Student: The target is an anti-sigma factor antagonist from Planctomycetota. Its sequence is: MSDEPELDSSDDSGFHSPQYALTEDGLLKVYSVGPTTVLGFDGQDVPSEFNAAHYRAAISDLLVANDSSIVAFDLSGVKLVPSGMLGLLVSLKQLDKLTPTVQIFNPSDDVKEVLQITKLNTLIEVHELEA

The starting design is a 64-residue minibinder: QRISERQRKEYIIGLFEFLVEEINNSEEIKEYSKDFVKDYKEELKEYLKDDEYLLERLKDFLKQ

In silico complex, binder last:
């Protein structure tokens, strides 16, 4: 019966609820689409050997299909993403036919510090929300 | 749980290396990533100056 186990967290409003997987590995999930498209990992860590080109292509196709001007990544519950994943997110600023605003929500303290030291927080927006 | 200073430095050099490789492997991001790499390279060297092994790693990477 329980098709959605562990979704009944008192602070899980559905804004951060995954709707379907975008990538073949099942790790990057779509939460919502539109002028702002929200993606996330449902708190799961990403292995370092993920297929960055596949991720970039899948994200690009999704944004084009929905005419998105903002892509947001929910990093709630994710301790640290592989450095390649963070680089991929930054690279989305440079899609040829798109110049989306890239947003990261609720990064861990370590991810936030990395963004500050590298000054990547001037290229992508970092947001913290109470869930 | 926070990562150590050394782990953070290793993570940051890995991020830089990934961005450089994106330049080599993606025509679509070449111009932006190249400018970021050019502008940030010296700051990264300064950040790593007290870690001989990580600084040497960066210097070896940049020779390619």
């Amino acid at each position: 019966m329980s098709d959605e186990p562990e979704l009944d967290s008192s602070d899980d409003s559905g804004f951060h609820s995954p709707q379907y997987a975008l990538t073949e590995d099942g790790l990057l999930k779509v939460y919502s689409v539109g002028p702002t498209t929200v993606l996330g990992f449902d708190g799961q860590d990403v292995p370092s050997e993920f297929n960055a080109a596949h991720y970039r292509a899948a994200i690009s196709d999704l944004l084009v299909a929905n005419d998105s001007s903002i892509v947001a990544f929910d990093l709630s519950g994710v301790k640290l993403v592989p450095s390649g994943m963070l680089g991929l997110l930054v690279s989305l600023k440079q899609l040829d036919k798109l110049t989306p605003t890239v947003q990261i929500f609720n990064p861990s303290d370590d991810v936030k510090e990395v963004l500050q030291i590298t000054k990547l927080n001037t290229l992508i927006e970092v947001h913290e929300l109470e869930a | 749980q926070r990562i150590s200073e050394r782990q953070r430095k290793e993570y940051i050099i890995g991020l830089f290396e990934f961005l450089v490789e994106e330049i080599n492997n993606s025509e679509e991001i070449k111009e932006y990533s190249k400018d970021f790499v050019k502008d940030y390279k010296e700051e990264l060297k300064e950040y790593l100056k007290d870690d001989e092994y990580l600084l040497e790693r960066l210097k070896d990477f940049l020779k390619q």

Where does it sit?

Tutor: On a largely helical surface, where the target's hydrophobic L80, L86, V114, I117 and L120 lie alongside charged residues such as D110, E113 and K119. Every structure and outcome we discuss is a computed prediction, with no measurement behind it.

Student: What happens to binding if we go with I29V?

Tutor: It is predicted to improve. In a binder loop, I29 rests against target S91 and Q94, whereas valine makes no lasting contact. Binder E28 also loses its salt bridge to target R56, so the contacts don't explain the gain. I29V joins the parent sequence, the best design so far, on which each mutant is built.

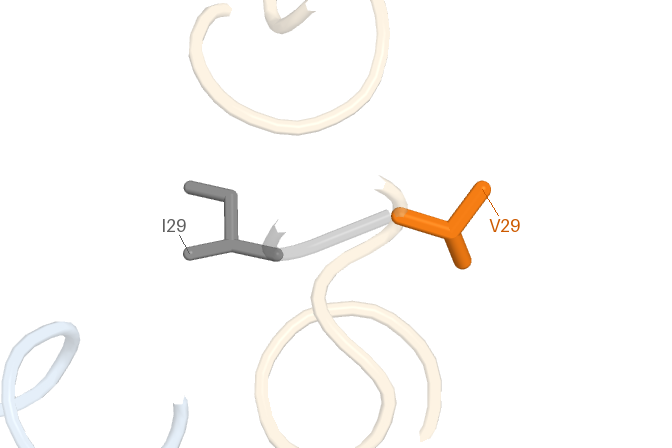
I29V, with the old binder overlaid on the new pose, the old side chain gray and the new orange; target residues, blue in close-ups, are too distant to appear. Dashes in these pictures mark polar contacts in a single prediction; the discussion ignores those that don't recur across predictions.

Student: If the parent sequence acquires R2K, which way does binding move?

Tutor: Sharply downward, by prediction. This loop arginine lies against target D109 and forms salt bridges with D110 and E113, while lysine only grazes D110. Charge alone seems insufficient without arginine's broad guanidinium group.

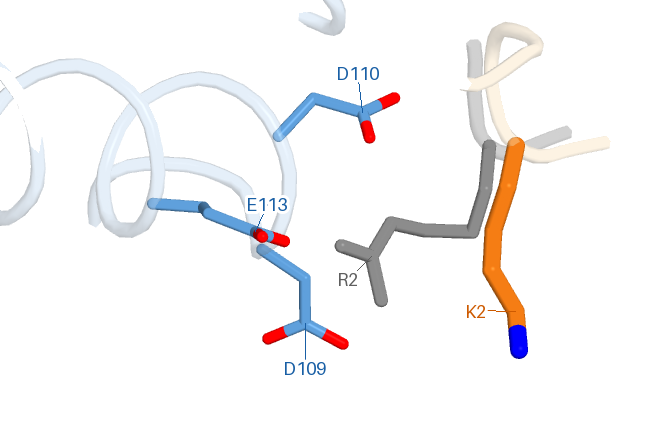
R2K beside target D109, D110 and E113.

Student: Is R8H a downgrade from the parent sequence?

Tutor: Yes, a large predicted one. From helix 1, R8 pairs with target E113 and touches I117. Histidine is shorter and mostly neutral, so it probably cannot do the same, but the mutant's placement is too uncertain to interpret.

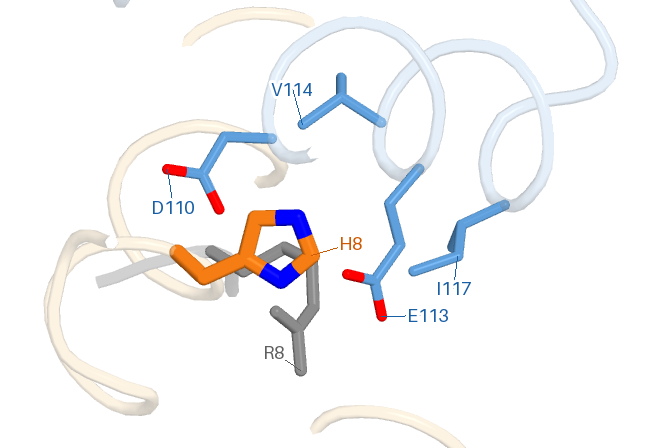
R8H with target D110, E113, V114 and I117.

Student: What does Y11F do to binding?

Tutor: Predicted binding weakens. Either ring in helix 1 nestles against target L80, V81, P82, S83, L86 and V114, but phenylalanine lacks the hydroxyl that hydrogen-bonds to the V81 backbone. That is the likely cost.

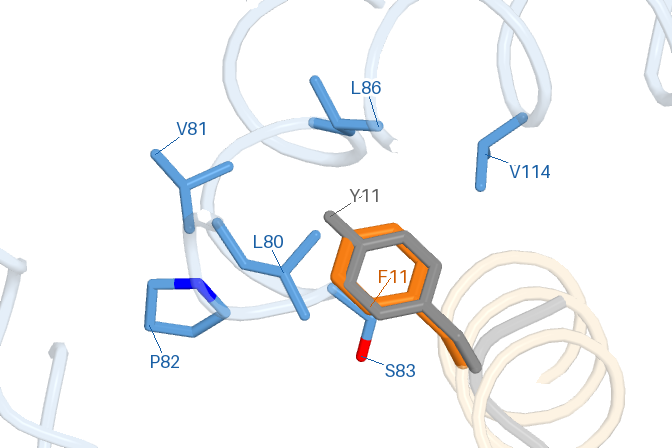
Y11F among target L80, V81, P82, S83, L86 and V114.

Student: Which direction would Y32V take us?

Tutor: Upward, the predictions say, so it is kept. In helix 2, Y32 contacts target Q94 and L123. Valine contacts K93 and Q94 and adds a backbone hydrogen bond to Q94, perhaps because a smaller side chain lets the backbone settle closer.

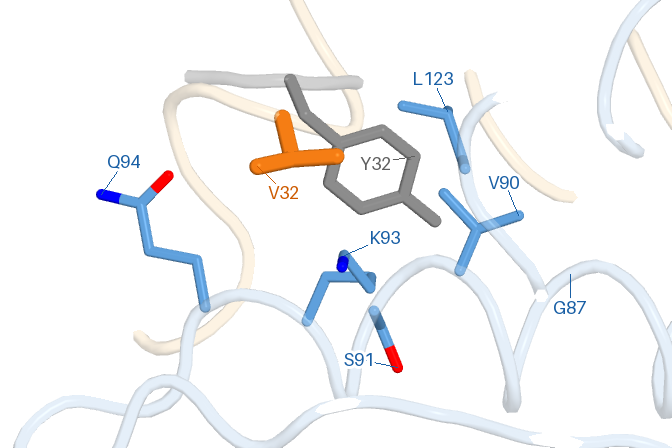
Y32V near target K93, Q94 and L123.

Student: Should F36I count as a downgrade?

Tutor: Yes, modelled binding is far weaker. F36, in helix 2, covers target T118 and L120, while isoleucine meets L123 instead. A branched chain apparently cannot fill the ring's space, despite being hydrophobic.

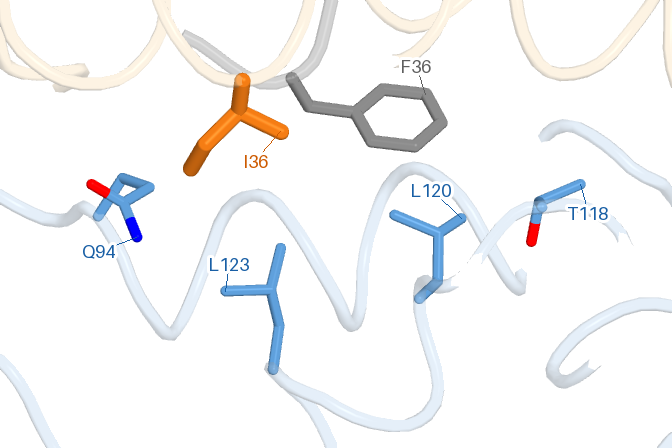
F36I with target Q94, T118, L120 and L123.

Student: What happens with Y11W?

Tutor: Computed binding drops steeply. Tryptophan keeps a hydrogen bond to the target's V81 backbone but loses contact with P82. The binder shifts, and its R2 loses the salt bridge to target D110. The larger ring probably disturbs a fit that suits tyrosine.

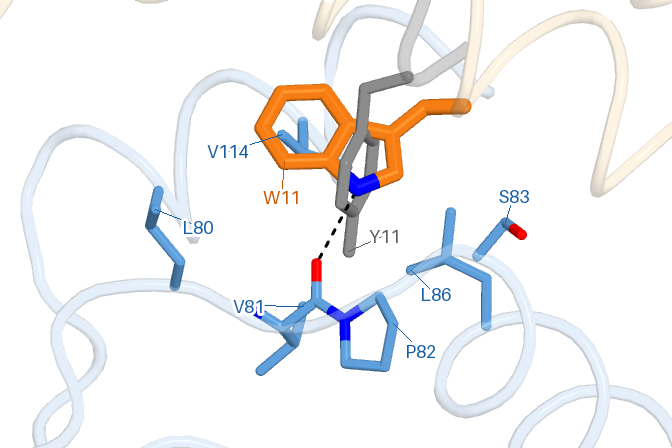
Y11W among target L80, V81, P82, S83, L86 and V114.

Student: Suppose the parent sequence gains E31D. Where does binding go?

Tutor: Down, in the prediction. Both residues make a backbone hydrogen bond from helix 2 to target Q94. Neighbouring binder V32 trades target K93 for L123, but that doesn't clearly explain the decline.

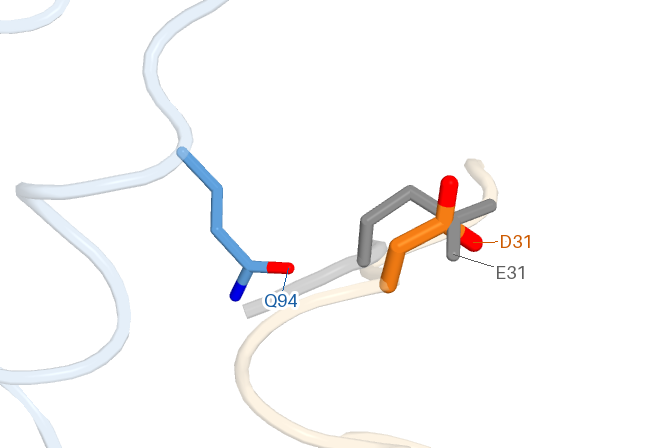
E31D beside target Q94.

Student: Would Y40Q be a step down?

Tutor: Yes, a big one is predicted. Y40 in helix 2 leans on target T118, whereas glutamine hardly reaches T118 or K119. The ring's broad surface is probably what is missed.

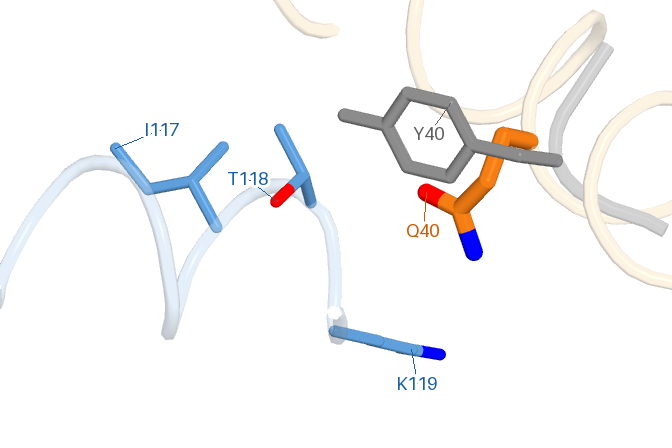
Y40Q with target I117, T118 and K119.

Student: How does binding respond to L15M?

Tutor: It is expected to improve, and the mutation is carried forward. Leucine in helix 1 touches target S83 and L86. Methionine keeps both and also reaches T118 and L120, suggesting that its longer, flexible chain fills this largely hydrophobic patch better.

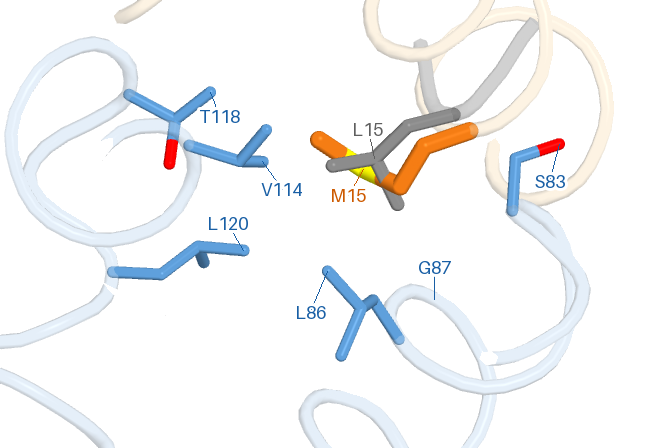
L15M among target S83, L86, T118 and L120.

Student: With M15 in place, which way would V32Y move binding?

Tutor: Far downward, as modelled. The restored tyrosine keeps target K93 and Q94 and adds L123, but the backbone hydrogen bond to Q94 disappears. Both directions of this swap suggest that the arrangement valine allows is worth more than extra bulk.

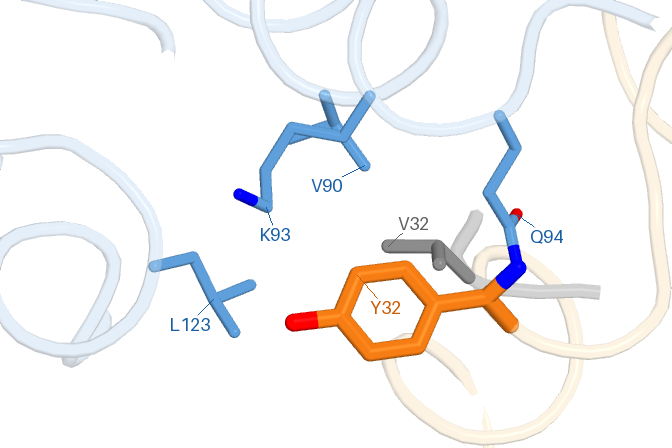
V32Y near target V90, K93, Q94 and L123.

Student: Is the S26N mutant a downgrade?

Tutor: No, it is predicted to be a lateral move, and the parent sequence stays. The loop serine only brushes target R56, while asparagine hydrogen-bonds to the target's K93 backbone. That bond may merely replace one with water.

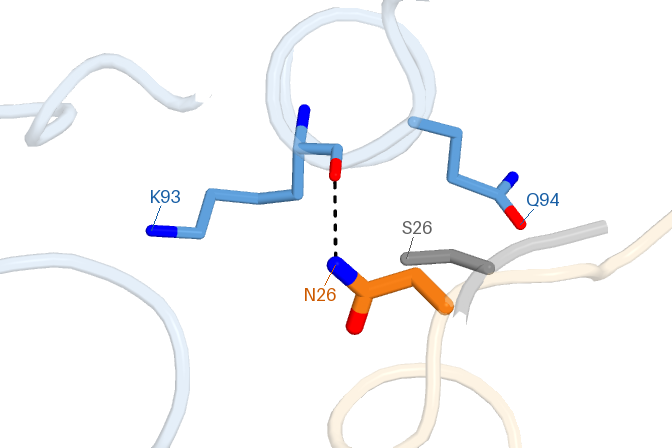
S26N near target K93 and Q94, with the old binder overlaid on the new pose.

Student: What if we go with D39E?

Tutor: Predicted binding is roughly unchanged, so D39 stays. Aspartate in helix 2 has no stable partner, while the longer glutamate forms a salt bridge with target K119. The cost of shedding water and fixing flexible chains may cancel the benefit.

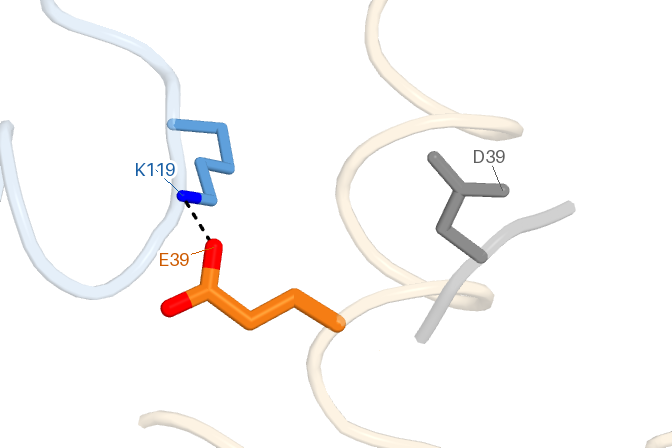
D39E beside target K119, with the old binder overlaid on the new pose.

Student: Where would K41R send binding?

Tutor: Probably nowhere; the prediction is flat, and K41 remains. Neither side chain at this helix 2 position steadily engages the target.

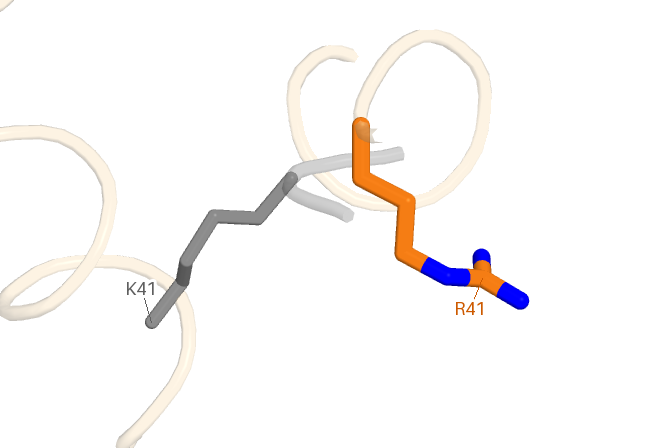
K41R, with the old binder overlaid on the new pose and no target residue near enough to draw.

Student: Should we consider K30I a downgrade?

Tutor: No, it is computed to be about equal, and it isn't adopted. The loop lysine touches target Q94 and forms a salt bridge with D96, and isoleucine loses both. New contacts from binder N24 and S26 to target Q94 may compensate.

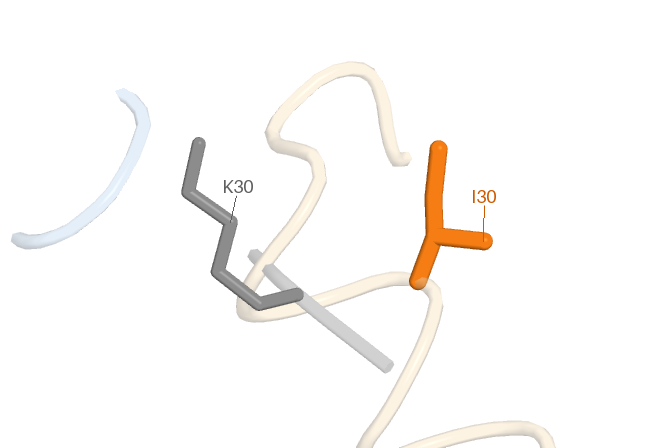
K30I, with the old binder overlaid on the new pose and no target residue near enough to draw.

Student: What happens to binding with E43R?

Tutor: It is predicted to weaken. E43 in helix 2 forms a salt bridge with target K119. Arginine still touches K119 and hydrogen-bonds to the target's T118 backbone, but the binder shifts. The new bond seems not to repay the lost charge pairing.

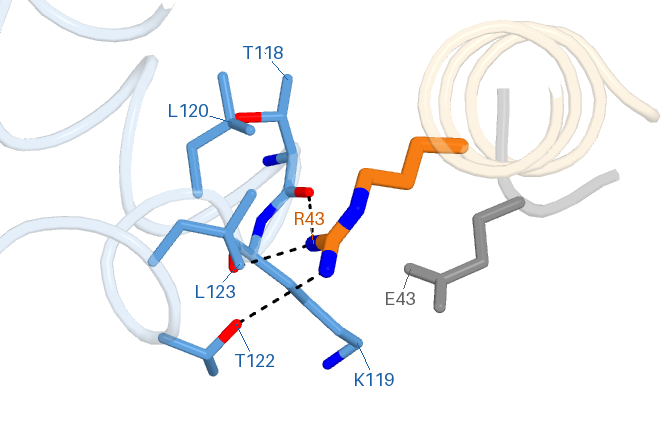
E43R near target T118, K119 and L120, with the old binder overlaid on the new pose.

Student: If the parent sequence takes on Y40R, which way does binding move?

Tutor: Steeply down, by prediction. Tyrosine's contact with target T118 is lost, and arginine lies against the target's positive K119. Repulsion may contribute, but neutral glutamine also fares badly here, so losing the ring is the likely shared cause.

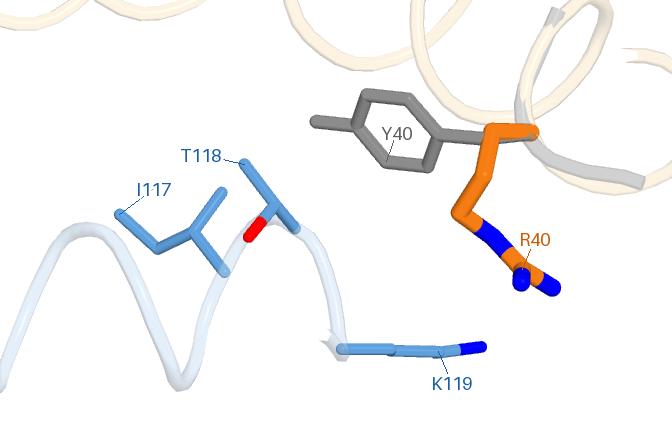
Y40R with target I117, T118 and K119.

Student: Which design comes out best overall?

Tutor: L15M/I29V/Y32V, which is predicted to bind far better than the start and has a confidently modelled interface: QRISERQRKEYIIGMFEFLVEEINNSEEVKEVSKDFVKDYKEELKEYLKDDEYLLERLKDFLKQ

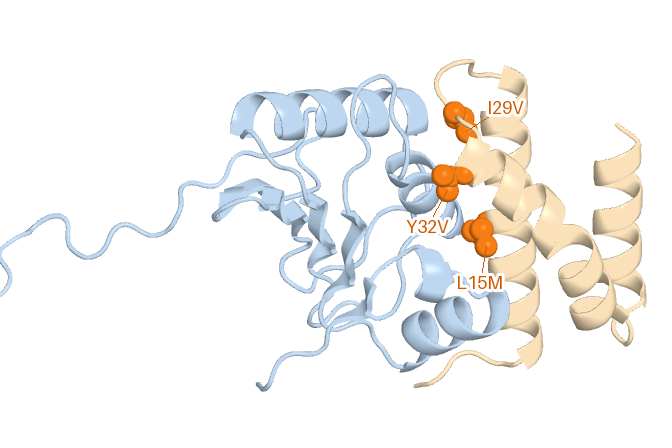
The final complex, with the target pale blue, the binder pale orange and the L15M/I29V/Y32V side chains as orange spheres.

Student: So what does this target want from a binder?

Tutor: The predictions favor arginines at binder positions 2 and 8, facing the target's acidic D110 and E113. At binder position 11 they favor tyrosine, whose ring fits the hydrophobic surface while its hydroxyl reaches the target's V81 backbone. At 15 they favor methionine, spanning target L86 to L120.

In helix 2, they favor a compact valine at 32 beside target Q94, aromatic F36 and Y40 against target T118, and acidic E43 opposite target K119. Binder V29 and E31 are also preferred, for unclear reasons, while the mutations tried at 26, 30, 39 and 41 matter little.

They argue against shortening those arginines, dropping the hydroxyl or enlarging the ring at 11, putting tyrosine at 32, removing the rings at 36 and 40, and bringing positive charge up to target K119.